# Pairing with a strand, covering a helix: a binder for a DUF1257 protein

How does a small protein hold a surface that is part exposed strand, part helix? The target here is a DUF1257 domain-containing protein from Paenibacillus. Its strand offers backbone groups that need hydrogen-bonding partners, while the helix beside it shows small apolar side chains, edged by polar and charged ones. A binder must satisfy both at once. The structures and the effects below were all worked out by computer from modelled interfaces; nothing was measured.

Target sequence: MSHWVEKKTNFVDIETLAEACKLIGLTLTENERARGWNGNSIKAEYVIKLKGKYDIAFIQKDGRWDISADWYDGSVEKAIGKDGNNLKQAYTAAAALKVARAHGHPVEMQRTDNGEIKLVLTVGARG

Starting binder: QELPPNTREFIIERPGGEVILVRETKLSPGVYELDLARGPYDPNDPRVKELRERREKEKPESKETQEFLEELQQ

The two are predicted to dock like this:
Amino acid sequence: MSHWVEKKTNFVDIETLAEACKLIGLTLTENERARGWNGNSIKAEYVIKLKGKYDIAFIQKDGRWDISADWYDGSVEKAIGKDGNNLKQAYTAAAALKVARAHGHPVEMQRTDNGEIKLVLTVGARG
Amino acid sequence: QELPPNTREFIIERPGGEVILVRETKLSPGVYELDLARGPYDPNDPRVKELRERREKEKPESKETQEFLEELQQ
Repeated sequence: MSHWVEKKTNFVDIETLAEACKLIGLTLTENERARGWNGNSIKAEYVIKLKGKYDIAFIQKDGRWDISADWYDGSVEKAIGKDGNNLKQAYTAAAALKVARAHGHPVEMQRTDNGEIKLVLTVGARG
Repeated sequence: QELPPNTREFIIERPGGEVILVRETKLSPGVYELDLARGPYDPNDPRVKELRERREKEKPESKETQEFLEELQQ
């Protein structure tokens, strides 16, 4: 019996999602099996392999890559935050960094003590 | 809540329904600081609804900010 739980996301661009994973110290892999409860696994186009017992799978629905994982022991939450919120914030940061770099805007990024990403950029005068 | 001086707030919406709160602070003439990557926000959050109603009245002051945000929305 599987304990896979899906969490909705706004992840439409896989390149941005891969960068988001890097920002929080994770790696997005292709076409691997994600480990679940009791030795169960699923094959997914995109997976984050974690050190614990459980991995994170991405399942495409309506053009978005939703999170599918077993959240039981807290290891997935520790990696990507409650409901994946740390990864969702990283996704926004990755998208904004791409645009800022294209425009040549100075950018400062910080991770806070609770895992939030604070992104600050400067625009103006000669931009 | 009140904003700091020389500061404006906006929302932008990205593909997939992502909602971002952006805070633009004027540092000096022609130079602005954007604080972003806040969220995710529920589209039905009262702060989001309030900001949508004000966005035509609370446009970014800088043209560069406007161009950045337009590209980020695409």

In the starting model, binder strand 3 (Y32 to L36) pairs with target residues L119 to V123. Binder helix 2 lays F68 and L72 over target A95, A96, V99 and A100. Each design below changes the incumbent, the best version so far.

## Q1N + D35N

Q: If I introduce Q1N + D35N, does binding go down?

A: No, it is predicted to go up, so both substitutions are carried forward. Position 1 touches nothing before or after. On strand 3, D35 sits against target K118, whereas N35 only grazes L119 and V120. Losing a negative charge beside a lysine looks unhelpful, so the contacts don't explain the gain.

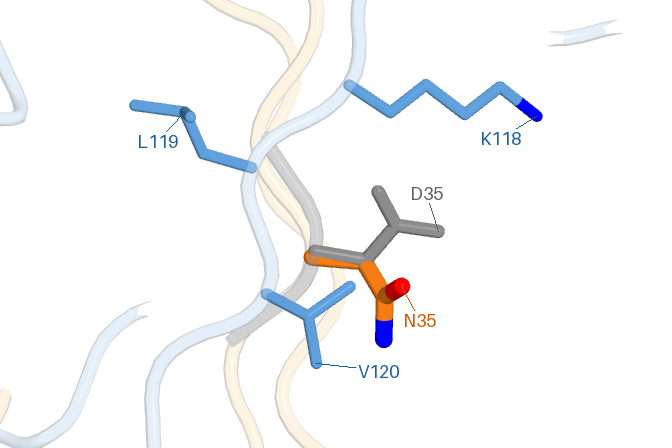
D35N near target K118, L119 and V120: old side chain gray, new one orange, target residues blue. These views use one predicted model apiece and draw its polar contacts as dashes; the text goes by what most predictions agree on, which may be fewer bonds.

## F68W + L72I

Q: What happens to binding in the F68W + L72I variant?

A: It likely goes down, by a large margin, and the incumbent stays. Both positions are on helix 2. F68 covers target V99, A100, H105 and L121, and L72 rests on A95 and A96. The model can't settle where either new side chain goes. Tryptophan's extra bulk may not fit, but the pair can't be separated.

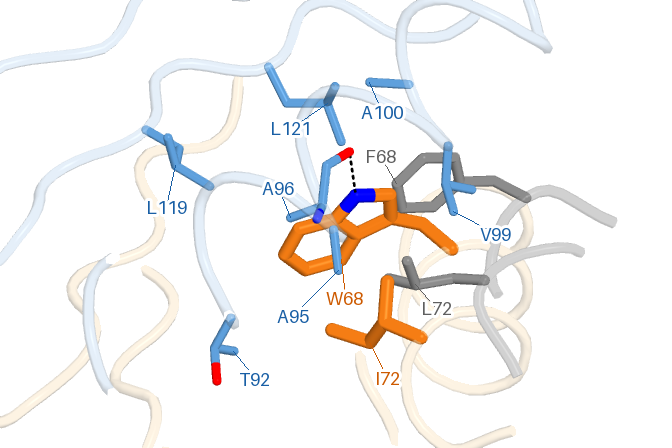
F68W and L72I beside target A95, A96, V99, A100 and L121.

## R38D

Q: Describe how the R38D variant binds the target compared with the incumbent.

A: It is predicted to bind more weakly, so R38 stays. At the end of strand 3, R38 lies along target K88 and Q89; D38 merely brushes T92. Aspartate is short and charged, and probably has little to offer this surface. L36 also loses its contact with L121, although F68 picks up A96.

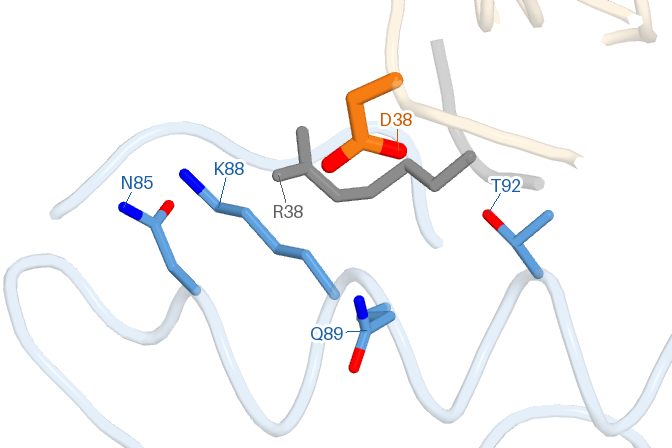
R38D near target N85, K88, Q89 and T92.

## G16Y + Y32I

Q: What is G16Y + Y32I likely to do to binding?

A: Likely diminish it, and severely; neither substitution is kept. Loop residue G16 gives a backbone hydrogen bond to target R64, while Y16 leans on N10, V12 and R64. On strand 3, Y32 pairs with V123 through its backbone, but I32 pairs with L121. G30 now takes V123 and L34 takes L119, so the strand has slid along its partner. That slip probably hurts, though which substitution causes it is unclear.

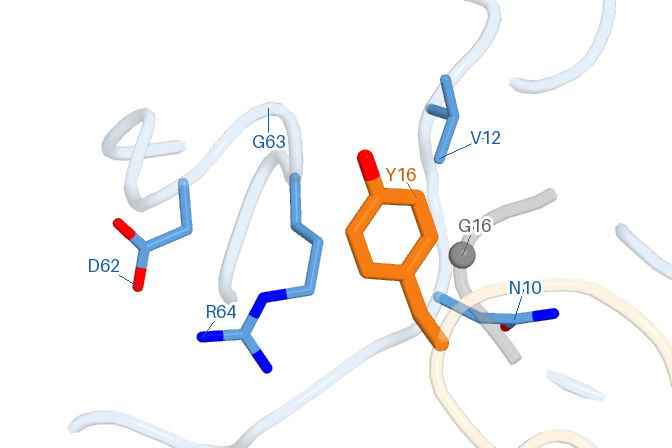
G16Y among target N10, V12 and R64.

## L72H

Q: Quick question: does L72H make the binder bind the target better?

A: No, it is predicted to bind far worse, and L72 stays. This is a lone substitution, so the blame is clear. Leucine sits on target A95 and A96 from helix 2, while the histidine has no reliable position in the model. A polar ring is probably a poor match for two alanines.

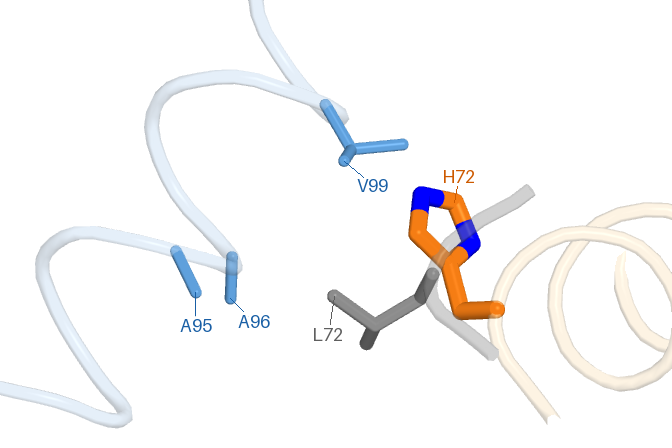
L72H, laid onto the earlier pose, beside target A95, A96 and V99.

## L36F + E67M

Q: I'm deciding whether to order the L36F + E67M variant. Does it bind better or worse than the incumbent?

A: Worse; predicted binding drops sharply, and the incumbent stands. On strand 3, L36 pairs with target L119 through its backbone and covers L121. F36 packs against T92 and L119 instead, without that backbone bond. The larger ring may disturb the pairing. On helix 2, E67 only brushes H103 and M67 reaches nothing.

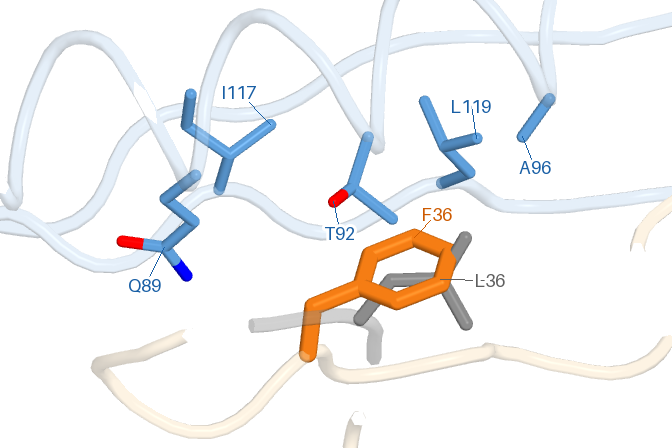
L36F near target Q89, T92, A96, I117 and L119.

## L36M + R38H

Q: If I introduce L36M + R38H, does binding go down?

A: Yes, the computed drop is large, and neither is kept. M36 keeps the backbone bond to target L119 but covers L119 rather than L121. H38 leaves K88 and Q89 for T92, A93, I117 and L119, and gains a backbone pairing with I117. That looks like a richer interface, so the contacts don't explain the loss.

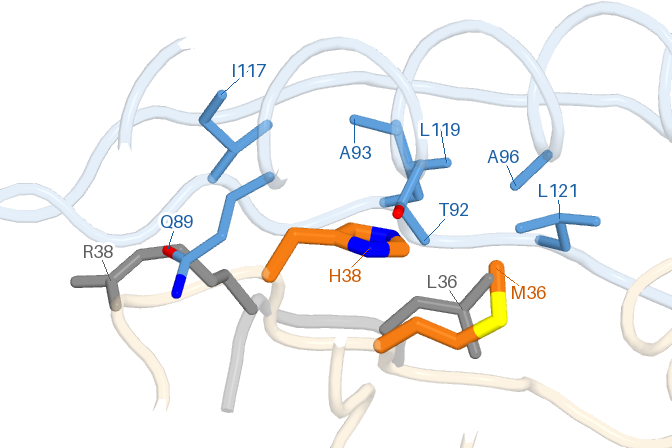
L36M and R38H near target T92, A93, I117, L119 and L121.

## E18N + A37P

Q: What happens to binding in the E18N + A37P variant?

A: It likely goes down, and far; the incumbent is unchanged. E18, on strand 2, touches target N10, Y91 and T92 and hydrogen-bonds to T92. N18 keeps only N10, with a hydrogen bond there. On strand 3, A37 and P37 both make only glancing contacts. Proline generally suits a strand poorly, which may contribute, but the two effects are not separated.

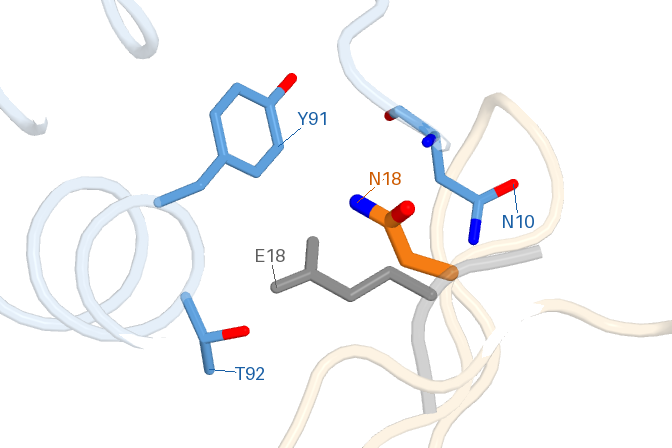
E18N near target N10, Y91 and T92.

## R14Y + Y41L

Q: Describe how the R14Y + Y41L variant binds the target compared with the incumbent.

A: It is modelled as binding much more weakly, and is dropped. R14, on strand 1, only grazes the target; Y14 hydrogen-bonds to T92 and to the backbone of K88. Loop residue Y41 packs on K8, T9 and N10 and hydrogen-bonds to T9's backbone, while L41 touches nothing. Leucine has no polar group to replace that bond. The whole binder also shifts, so the cause stays uncertain.

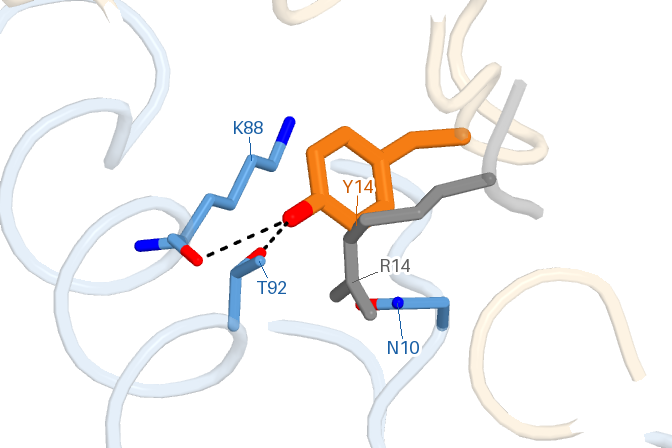
R14Y near target N10, K88 and T92.

## R38I

Q: What is R38I likely to do to binding?

A: Likely enhance it, so I38 is carried forward. R38 lies on target K88 and Q89. I38 packs on Q89, T92, A93 and L119, and its backbone bonds to Q89 and I117. An apolar side chain probably suits this mixed, partly greasy spot better than a charged one. The neighbors respond too: G39's backbone bonds to Q89 and P40 reaches N85, although E18 loses its packing on N10 and T92.

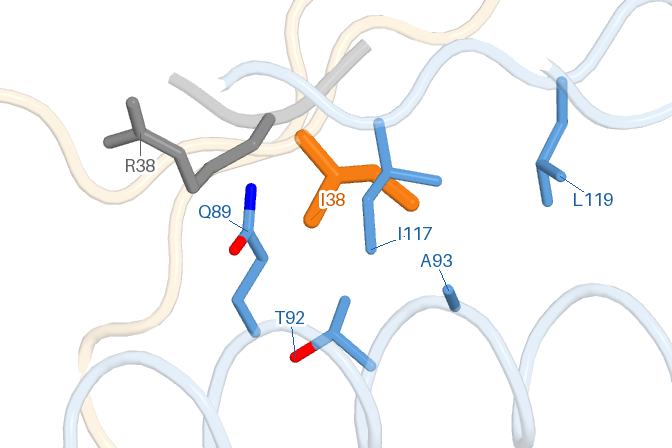
R38I among target Q89, T92, A93, I117 and L119.

## I38K + L72Q

Q: Quick question: does I38K + L72Q make the binder bind the target better?

A: No, predicted binding is far worse, and I38 and L72 remain. K38 returns to target K88 and Q89, giving up T92, A93, L119 and both backbone bonds. Q72 still touches A96 and adds V99. Two apolar side chains have become polar ones, which probably costs packing, but the blame can't be divided.

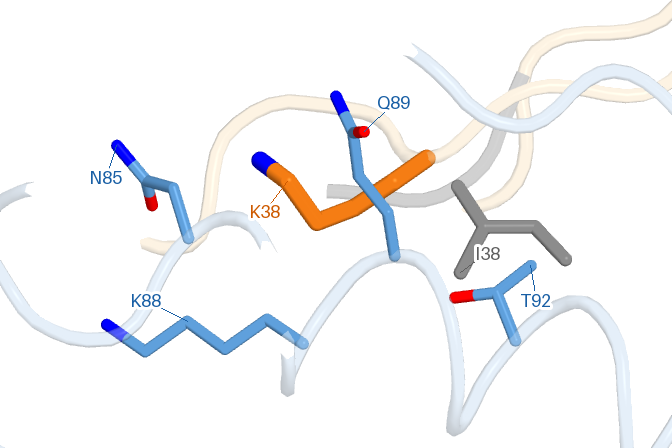
I38K near target N85, K88, Q89 and T92.

## E18Q + F68Y

Q: I'm deciding whether to order the E18Q + F68Y variant. Does it bind better or worse than the incumbent?

A: Neither; predicted binding is about the same, so the incumbent stays. Q18 loses E18's hydrogen bond to target T92 and only skims that area. Y68 still covers V99, A100, H105 and L121, and hydrogen-bonds to A96's backbone. Keeping an aromatic ring probably preserves the packing, though one change could be masking the other.

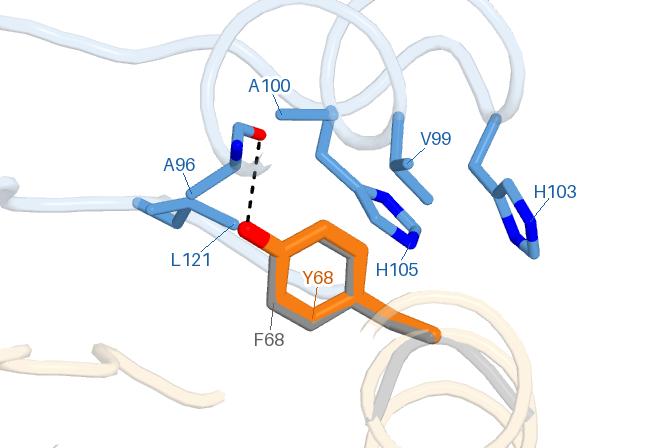
F68Y among target A96, V99, A100, H105 and L121.

## V31L + F68N

Q: If I introduce V31L + F68N, does binding go down?

A: Yes, it is expected to drop, and neither is kept. V31 skims target residues T122 to A125, while L31 settles on A125. N68 hydrogen-bonds to H105 and touches V99 and H103, but abandons A100 and L121. Asparagine is probably too small and polar to fill the ring's place.

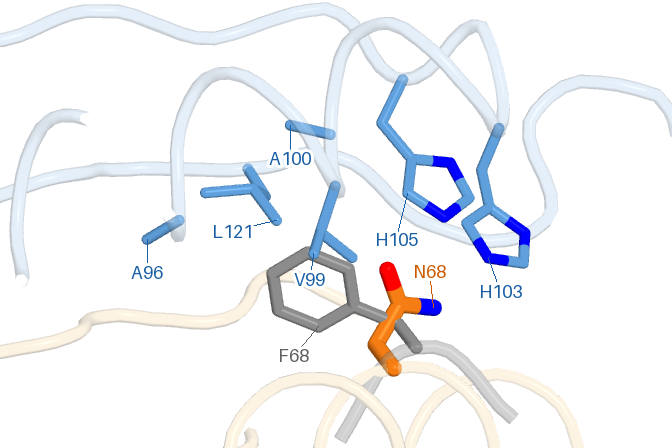
F68N among target V99, A100, H103, H105 and L121.

## N35Y + R47E

Q: What happens to binding in the N35Y + R47E variant?

A: It likely goes down, so N35 and R47 stay. Y35 gains contacts, packing on target K118 and V120 with a hydrogen bond to K118. R47, on helix 1, forms a salt bridge with E116, and E47 has no contact. Swapping a positive charge for a negative one near E116 is the likelier problem, though not proven. Y41 and G39 also lose their bonds to E116 and Q89.

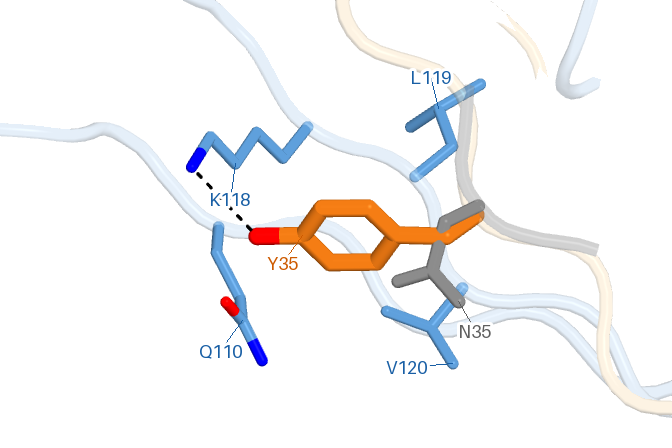
N35Y near target K118, L119 and V120.

## R14L + A37V

Q: Describe how the R14L + A37V variant binds the target compared with the incumbent.

A: It is predicted to bind more weakly, and neither is adopted here. L14 packs on target T92, which R14 only grazed. V37 packs on E116, while Y41 loses both its hydrogen bond and its packing there. Valine's extra bulk may be crowding Y41 out, but the pair is untangled by nothing so far.

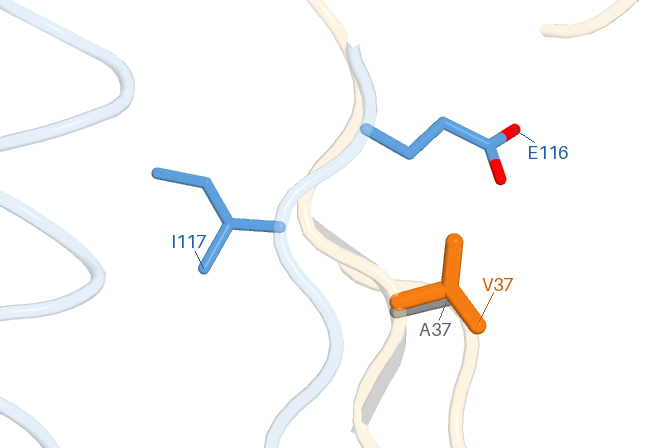
A37V near target E116 and I117.

## R14K + F68E

Q: What is R14K + F68E likely to do to binding?

A: Likely diminish it, by a wide margin; the incumbent holds. K14 grazes target N10 and T92, much as R14 did. E68 hydrogen-bonds to H103 and H105 and still touches V99 and L121, but loses A100. A charged group probably sits badly in this largely apolar patch, even with histidines nearby.

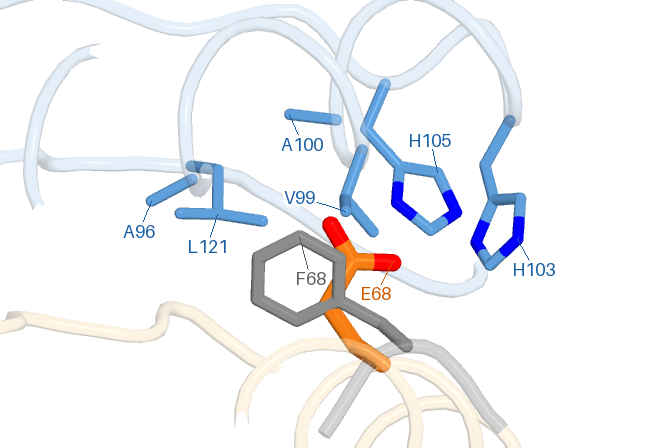
F68E among target V99, A100, H103, H105 and L121.

## N35K + L36A

Q: Quick question: does N35K + L36A make the binder bind the target better?

A: No, it is predicted to bind worse, and both are dropped. K35 packs on target V120. A36 keeps the backbone bond to L119 but no longer covers L119 or L121. Alanine is probably too small to do leucine's work, though K35 may share the blame.

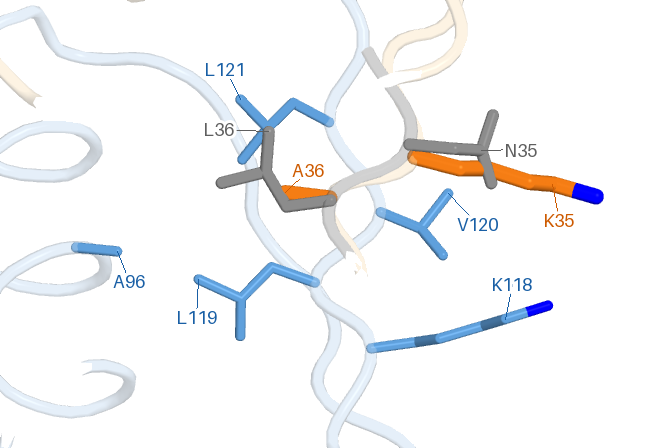
N35K and L36A near target K118, L119, V120 and L121.

## G39L + E70D

Q: I'm deciding whether to order the G39L + E70D variant. Does it bind better or worse than the incumbent?

A: Worse; predicted binding drops, and G39 and E70 stay. G39 bonds to target Q89 through its backbone. L39 loses that bond and packs on E116, where Y41 loses its own contacts. A bulky leucine may crowd this loop. Position 70 touches nothing either way.

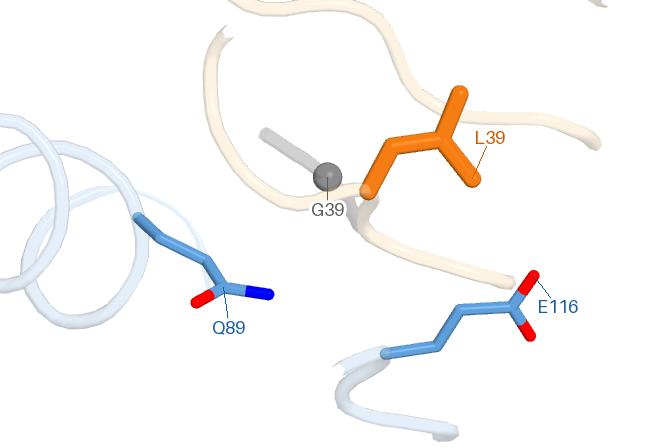
G39L near target Q89 and E116.

## R14L + L34V

Q: If I introduce R14L + L34V, does binding go down?

A: No, it is predicted to go up, and both are carried forward. L14 again packs on target T92. V34 keeps its backbone pairing with L121 and its packing on V123, giving up only the side-chain contact with L121. I38 adds I117. An apolar residue facing T92 may help, but the gain can't be assigned to either substitution.

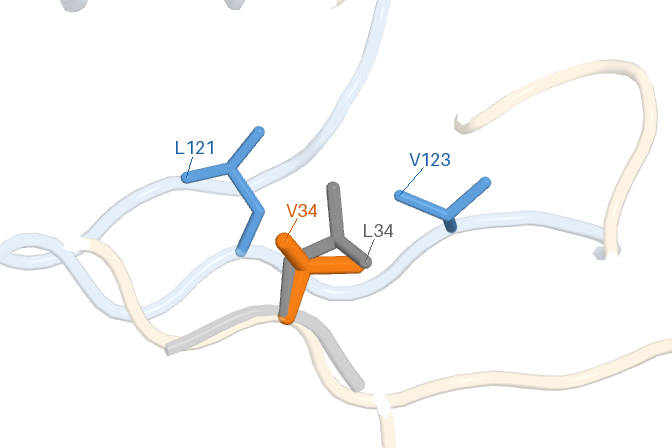
L34V near target L121 and V123.

## The best design

The last incumbent is the best overall, and is predicted to bind far better than the start. It carries Q1N, R14L, L34V, D35N and R38I.

Final binder: NELPPNTREFIIELPGGEVILVRETKLSPGVYEVNLAIGPYDPNDPRVKELRERREKEKPESKETQEFLEELQQ

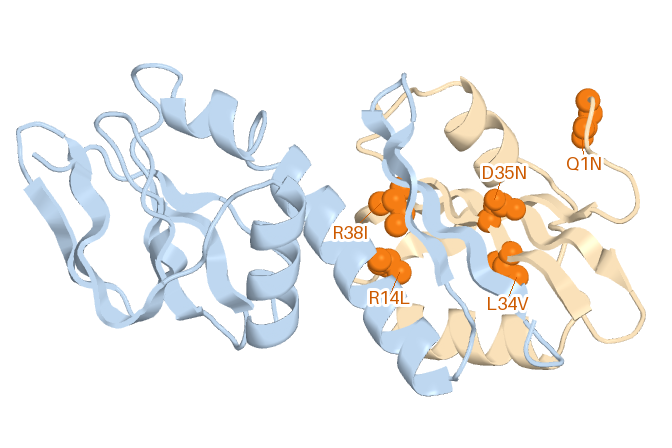
The whole final complex, target pale blue and binder pale orange, with side chains that differ from the start as orange spheres.

## What this target wants from a binder

The predictions favor a strand that pairs in register with target residues I117 to V123, using the backbones of positions 32, 34, 36 and 38. Leucine is favored at 36: phenylalanine, methionine and alanine all came with losses, each alongside a second change. Position 38 favors isoleucine. That gain was isolated, as was the loss with aspartate.

On helix 2, position 72 wants leucine against A95 and A96; histidine alone was heavily penalized. Position 68 wants an aromatic ring of the right size. Tyrosine appears tolerated, while tryptophan, asparagine and glutamate all appeared in weaker designs.

Around the edge, the predictions favor keeping G39 small, with Y41 and positively charged R47 facing E116. Valine at 34 and leucine at 14 are reasonable, but they were credited only together, and L14 also appeared in a weaker design. What to avoid is polar or charged groups over the alanines, bulk at 39, and anything that slides the strand out of register.